User: The target is a conserved protein from Lactobacillus crispatus.

Target sequence: MYKIVFYQDKNGRREVEEYLKRISSSKQLNDKRVAGKLCYQLELLELLGPQIEYPQARFLRGLKYPIWELRPLPERVFFIAWQKDNFVLLSHYTKDQNKTDIKQLNHAIRLADDWFERFGK

Starting nanobody, numbered sequentially along the chain: QVQLQESGGGLVQAGGSLRLSCAASERSGSITMMGWYRQAPGKEREFVATIIFRIMTNYADSVKGRFTISRDNAKNTVYLQMNSLKPEDTAVYYCAAIGVRDDDVEEYWGQGTQVTVSS

Predicted structure:
């Protein structure tokens, strides 16, 4: 079993955790659909770890860190592998194009920088 | 299809306690969220509590510290422990669940159970 960790910044903000709580209590069906998909994908990540398959998750090649994205469409959730059996959920965004959003990817990389600086590789 | 069966409602004096139960009868492993909503007469249905990703809980401000949601994963059953009940807690309480099947997400609702808190 793998462990899911929610990233928390130096100010105590937990972007993905707060997002998941917000959309799971929403009156809007689309928010509840994303929440359901994300929870399902997190359960798969706990069970399968790196064996999790597309289209549930995708590994992003050629980066400084082992960054993945979960795909509770139309949302994306970036996460990193950390140590032996942990995954750290970093950030989320709504994708309205098929291309990777460079701004959102750079944001996730900055959060990964902060995580590794504070807690080590 | 998922069927939700609620129980535990009733009449109780202010300051008392009730425990609601909701069992999901047909799915295992694919129900990712369960929770409680309530609707008082003449008002819109409102969020009460949810349990997310098996352990993460979220509460409406009006019930924090008084209500506790929990889940028995083996029975696929969610509970709502309601303590220090007030007359304004009087409502029909609905169990809700989110299930995932073949990339489809479906929302399921119970029939509701009446909770009446007398002053």
């Amino acid at each position: 079993m793998y462990k899911i960790v929610f990233y928390q910044d130096k100010n105590g903000r937990r972007e993905v955790e707060e997002y998941l709580k917000r959309i799971s209590s929403s009156k809007q069906l689309n928010d509840k659909r994303v929440a359901g998909k994300l929870c399902y994908q997190l359960e798969l990540l706990e069970l399968l770890g790196p064996q999790i398959e597309y289209p549930q998750a995708r590994f992003l090649r050629g980066l400084k860190y082992p960054i993945w994205e979960l795909r509770p469409l139309p949302e994306r959730v970036f996460f990193i592998a950390w140590q032996k059996d942990n995954f750290v959920l970093l950030s989320h965004y709504t994708k309205d194009q098929n291309k990777t959003d460079i701004k959102q990817l750079n944001h996730a990389i900055r959060l990964a920088d902060d995580w590794f600086e504070r807690f080590g590789k | 299809q998922v069927q939700l069966q609620e129980s535990g409602g009733g009449l109780v004096q202010a300051g008392g306690s009730l425990r609601l139960s909701c069992a999901a009868s047909e799915r295992s492993g694919s129900i990712t969220m369960m929770g409680w909503y309530r609707q008082a007469p003449g008002k819109e249905r409102e969020f009460v509590a949810t349990i997310i990703f098996r352990i993460m809980t979220n509460y409406a401000d009006s019930v924090k510290g008084r209500f506790t949601i929990s889940r028995d994963n083996a029975k696929n059953t969610v509970y709502l422990q309601m303590n220090s009940l007030k007359p304004e807690d009087t409502a029909v309480y609905y169990c809700a669940a989110i299930g995932v099947r073949d990339d489809d997400v479906e929302e399921y609702w119970g029939q509701g159970t009446q909770v009446t808190v007398s002053s």

Every structure and binding outcome here comes from computation rather than experiment.

Does V105T reduce the binder's affinity for the target?

Advisor: No, predicted affinity seems steady, so the start remains the incumbent, our best design so far. In CDR3, the binder's V105 rests against target R33 and K37, and its backbone hydrogen-bonds to R33. Threonine, similar in size but polar, keeps only the packing on R33, and binder R54 loses its salt bridge to target E43.

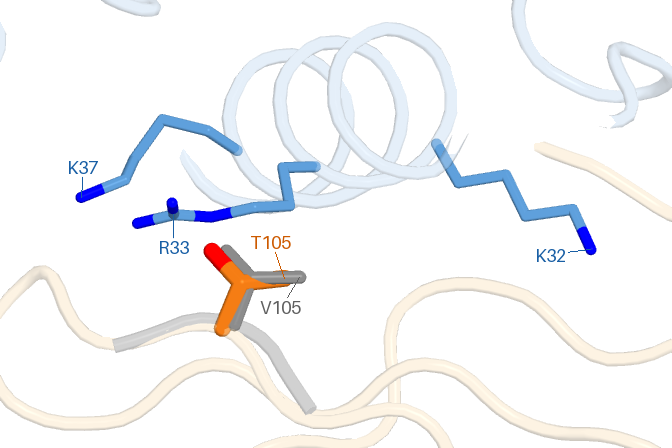
V105T is shown with the old side chain in gray, the new one in orange, and target K32, R33 and K37 in blue. Dashes in these pictures mark polar contacts in a single prediction; some don't hold up in repeat predictions, and the text doesn't count them.

User: How does the R54L mutant compare with the incumbent in affinity?

Advisor: It matches the incumbent closely in the predictions and is not kept. The CDR2 arginine forms salt bridges with target E43 and E46, whereas uncharged leucine only grazes E46. Binder I52 and F53 also lose some packing, but binder I55 settles against target F6 and L42, which may compensate.

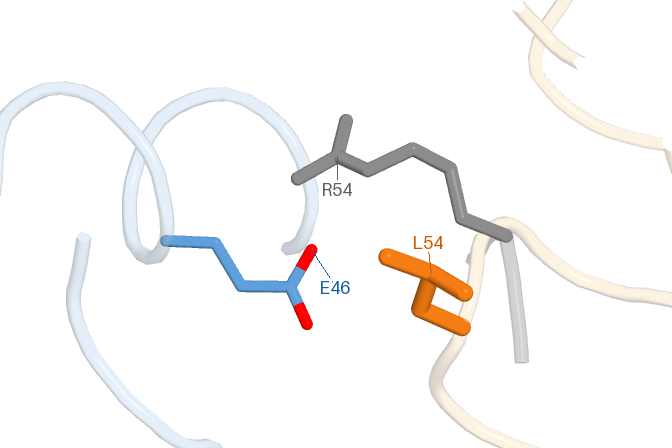
R54L is shown beside target E46, with the old binder laid onto the new pose.

User: Say whether V105Q hurts or helps binding.

Advisor: It hurts predicted binding badly, and valine stays. The mutant cannot be placed on the target with confidence, so its contacts are unknown. Glutamine may be too long for the space valine occupies beside target R33 and K37.

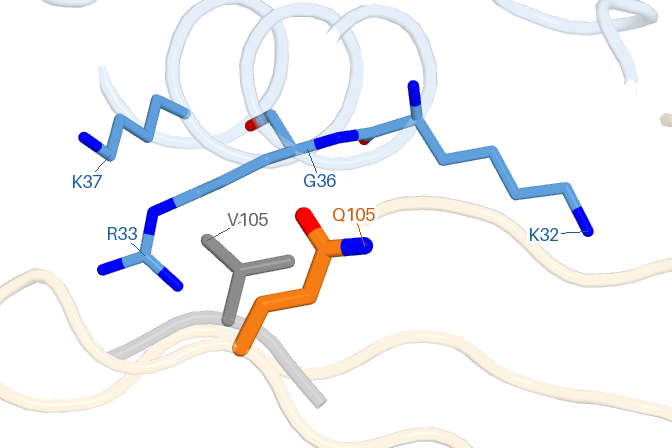
V105Q is shown with target K32, R33, G36 and K37.

User: Does D104T reduce affinity?

Advisor: No, computed affinity is about the same, and the incumbent stands. Neither aspartate nor threonine makes a consistent target contact from this CDR3 position. The neighbouring binder V105 loses its backbone hydrogen bond to target R33, at little apparent cost.

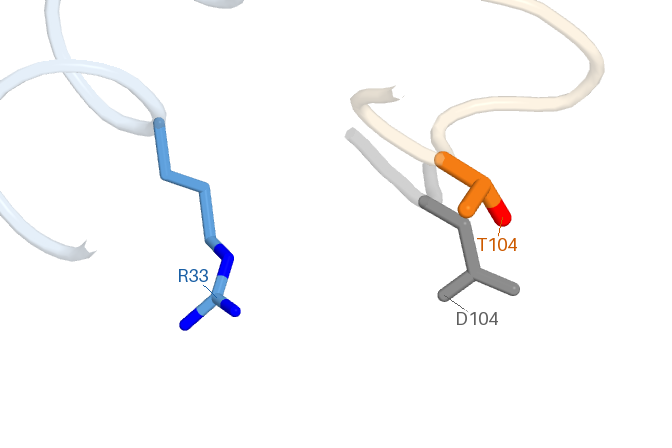
D104T is shown with target R33.

User: I would like to know how T32I compares with the incumbent.

Advisor: It falls short in predicted affinity and is dropped. In CDR1, binder T32 hydrogen-bonds to the backbone of target G36 and lies against C39 and Y40. Isoleucine touches all three but has no hydroxyl for that bond, a plausible reason for the decline. Binder E44 also loses its salt bridge to target K27, and binder V105 loses its hydrogen bond to target R33 and its contact with K37.

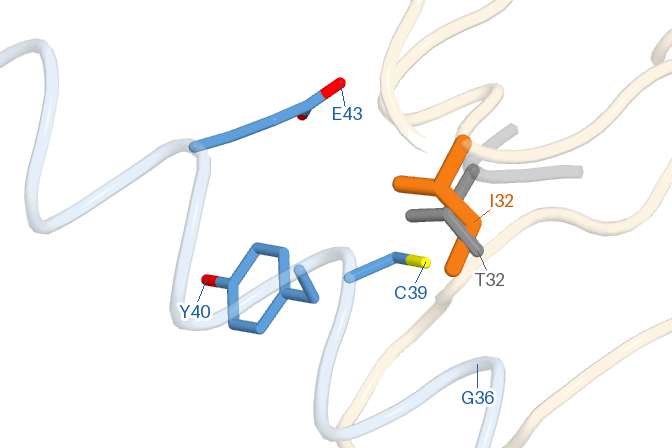
T32I is shown among target G36, C39, Y40 and E43.

User: Say whether V105A hurts or helps binding.

Advisor: It helps predicted binding, and this mutant becomes the incumbent. Alanine preserves the backbone hydrogen bond to target R33 and the packing against R33 and K37. Binder I98 now reaches target G36 and binder E107 reaches target L29, although the salt bridges from binder E44 and R54 to target K27 and E43, respectively, disappear. With threonine neutral and glutamine far worse, the likely lesson is that a smaller side chain lets CDR3 seat better.

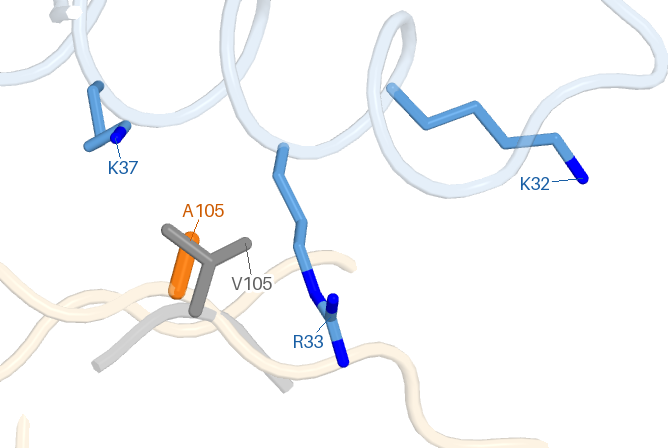
V105A is shown with target K32, R33 and K37.

User: Does E107S reduce affinity?

Advisor: Yes, predicted affinity drops sharply, so glutamate stays. In CDR3, binder E107 forms a salt bridge with target K32 and leans on L29, while the short, neutral serine holds no lasting contact. The binder's S30, I98 and D103 also lose contacts with target Y40, G36 and Q56, respectively, though binder M33 gains one with target C39. The charge pair probably helps anchor the loop.

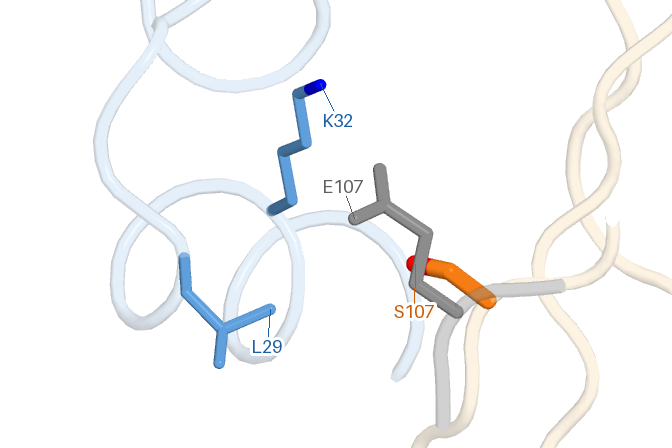
E107S is shown beside target L29 and K32.

User: How does I98D compare with the incumbent?

Advisor: It falls far short in the predictions and is discarded. Binder I98, in CDR3, lies against target K32 and G36, and the aspartate mutant has no reliable docked arrangement. Glycine leaves a helix surface open to close nonpolar packing, so placing a charge there is probably costly, even with a lysine nearby.

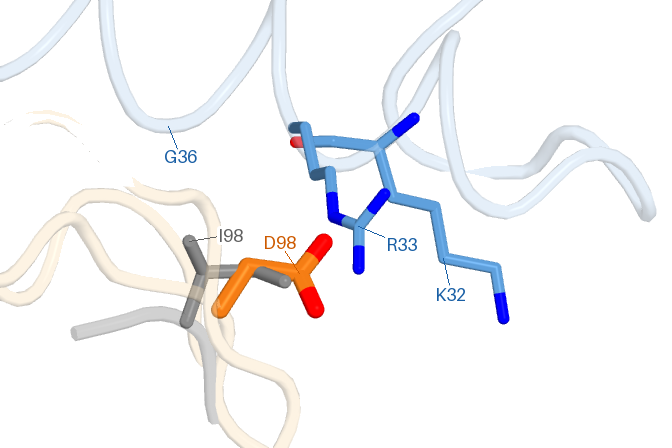
I98D is laid onto the earlier design's pose, with target K32, R33 and G36.

User: Say whether S30G hurts or helps binding.

Advisor: Neither, according to the predictions, and serine stays. Removing this CDR1 side chain gives up its contact with target Y40, which suggests that the contact contributes little.

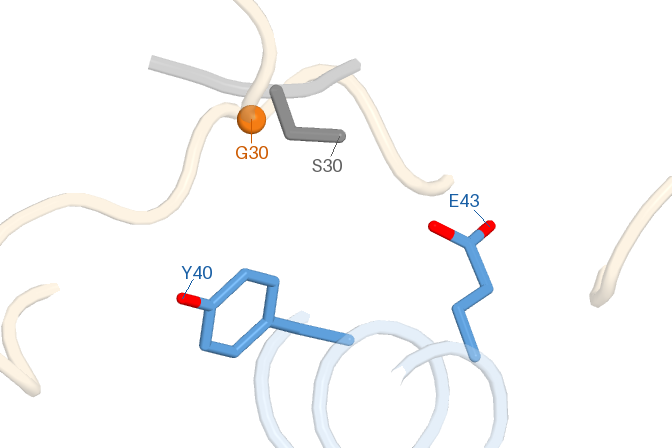
S30G is shown with target Y40 and E43.

User: Does I52F reduce affinity?

Advisor: No, modelled affinity increases, making V105A+I52F the incumbent. Isoleucine at this CDR2 position touches target L20 and S24. Phenylalanine keeps both and extends to target K21 and C39, while binder F53 also gains contact with C39. The broad ring appears to fill the space between these helical residues more completely.

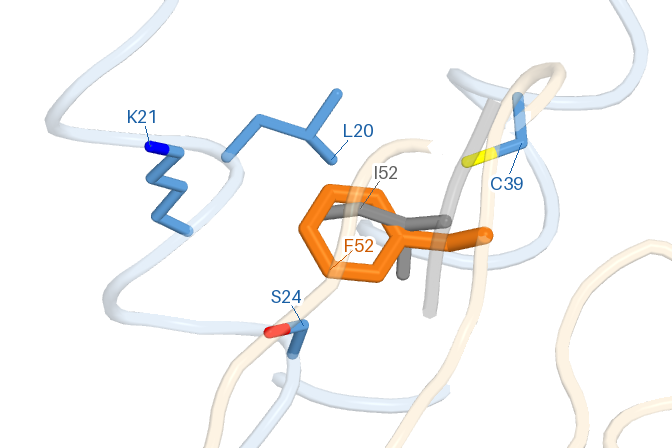
I52F is shown among target L20, K21, S24 and C39.

User: I would like to know how I55D compares with the incumbent.

Advisor: It outperforms it in predicted affinity, so V105A+I52F+I55D takes over. Neither residue at this CDR2 position contacts the target consistently, and binder Y37 loses its hydrogen bond to target K32. The contacts do not explain the gain.

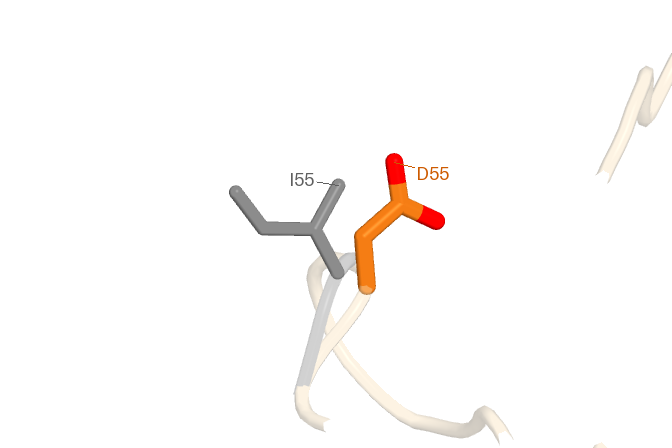
I55D is shown with no target residue close enough to be drawn.

User: Say whether F52I hurts or helps binding.

Advisor: It hurts computed binding, so phenylalanine is retained. Isoleucine still touches target L20, S24 and C39 but no longer reaches K21. The reversal suggests that the ring remains useful with binder D55 in place.

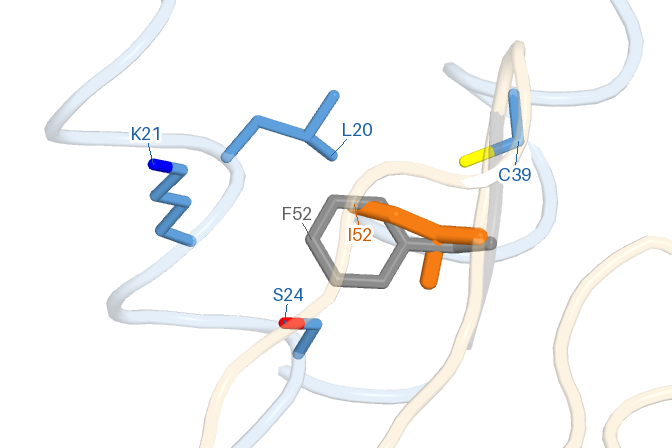
F52I is shown with target L20, K21, S24 and C39.

User: Does F53Y reduce affinity?

Advisor: No, predicted affinity holds roughly level, and the incumbent is unchanged. Either ring at this CDR2 position nestles among target I4, F6, C39, L42, E43 and E46. Tyrosine adds a hydrogen bond to target E46, and binder Y37 regains its bond to target K32. These bonds may do little more than replace ones made with water.

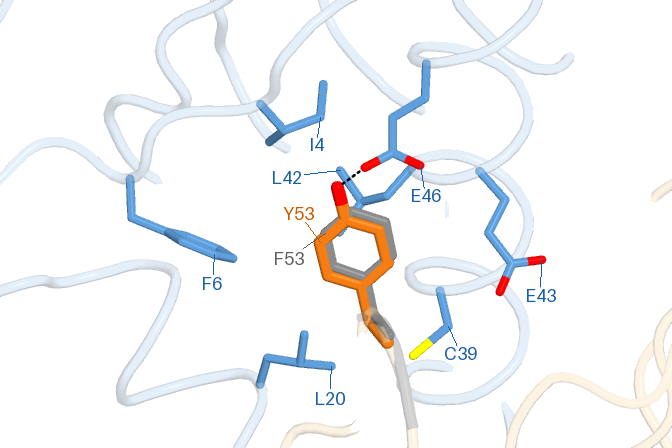
F53Y is shown among target I4, F6, L20, C39, L42, E43 and E46.

User: How does S30Y compare with the incumbent?

Advisor: It is a close match in modelled affinity and is not adopted. Tyrosine keeps serine's contact with target Y40 and adds packing and a hydrogen bond with E43. Since glycine is also neutral here, this CDR1 position seems to have little influence.

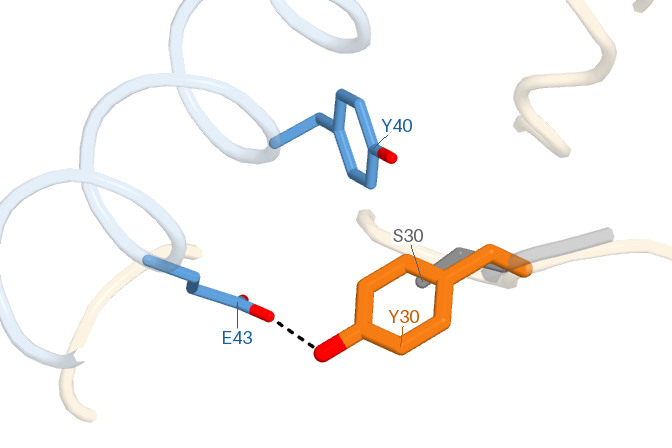
S30Y is shown beside target Y40 and E43.

User: Say whether R54K hurts or helps binding.

Advisor: Neither is expected, so arginine stays. Lysine carries the same charge and reproduces the packing and salt bridge with target E46. Given the earlier tolerance of leucine, even the charge seems optional.

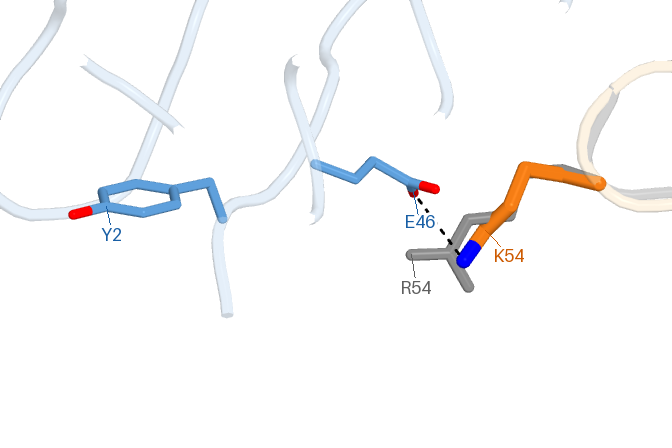
R54K is shown with target Y2 and E46.

User: Does F52R reduce affinity?

Advisor: Yes, predicted affinity decreases, and the incumbent stands. Arginine reaches the same target residues, L20, K21, S24 and C39, but a flexible, positive side chain probably suits this partly nonpolar patch, next to a lysine, less well than a ring. Binder N58 gains packing on target K21 and S25, while the binder's M33, T50 and M56 lose contacts with target K32, S24 and K21, respectively.

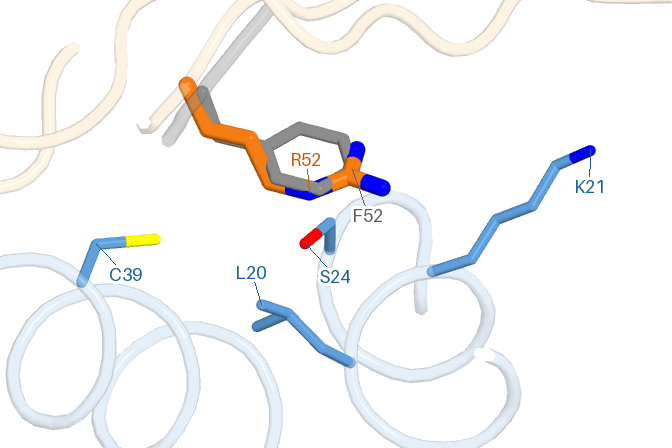
F52R is shown among target L20, K21, S24 and C39.

User: Which design is best overall, and what does this target want from a binder?

Advisor: The best is V105A+I52F+I55D, which has a confidently modelled interface and is predicted to bind far better than the start.

Its sequence: QVQLQESGGGLVQAGGSLRLSCAASERSGSITMMGWYRQAPGKEREFVATIFFRDMTNYADSVKGRFTISRDNAKNTVYLQMNSLKPEDTAVYYCAAIGVRDDDAEEYWGQGTQVTVSS

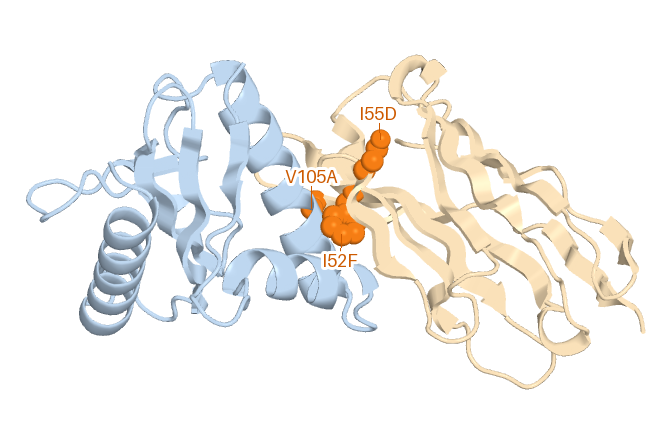
The whole final complex shows the target in pale blue and the binder in pale orange, with the side chains changed by V105A+I52F+I55D as orange spheres.

The predictions favor aromatic packing from CDR2 against this largely helical site. Phenylalanine at binder position 52 does better than isoleucine or arginine against target L20, K21, S24 and C39. Binder position 53 accepts phenylalanine or tyrosine in the patch around target I4, F6 and L42.

In CDR3, they favor nonpolar I98 over target G36, a small alanine at binder position 105 beside target R33 and K37, and acidic E107 paired with target K32. In CDR1, they favor T32, which can hydrogen-bond to the backbone of target G36. Aspartate is preferred to isoleucine at binder position 55 for reasons that remain unclear, while binder positions 30, 54 and 104 tolerate the changes tried.

The largest predicted losses come from putting aspartate at binder position 98, lengthening position 105 to glutamine and trading E107 for serine, so those are the changes most worth avoiding. Extra hydrogen bonds to target E43 or E46 bring no clear predicted gain.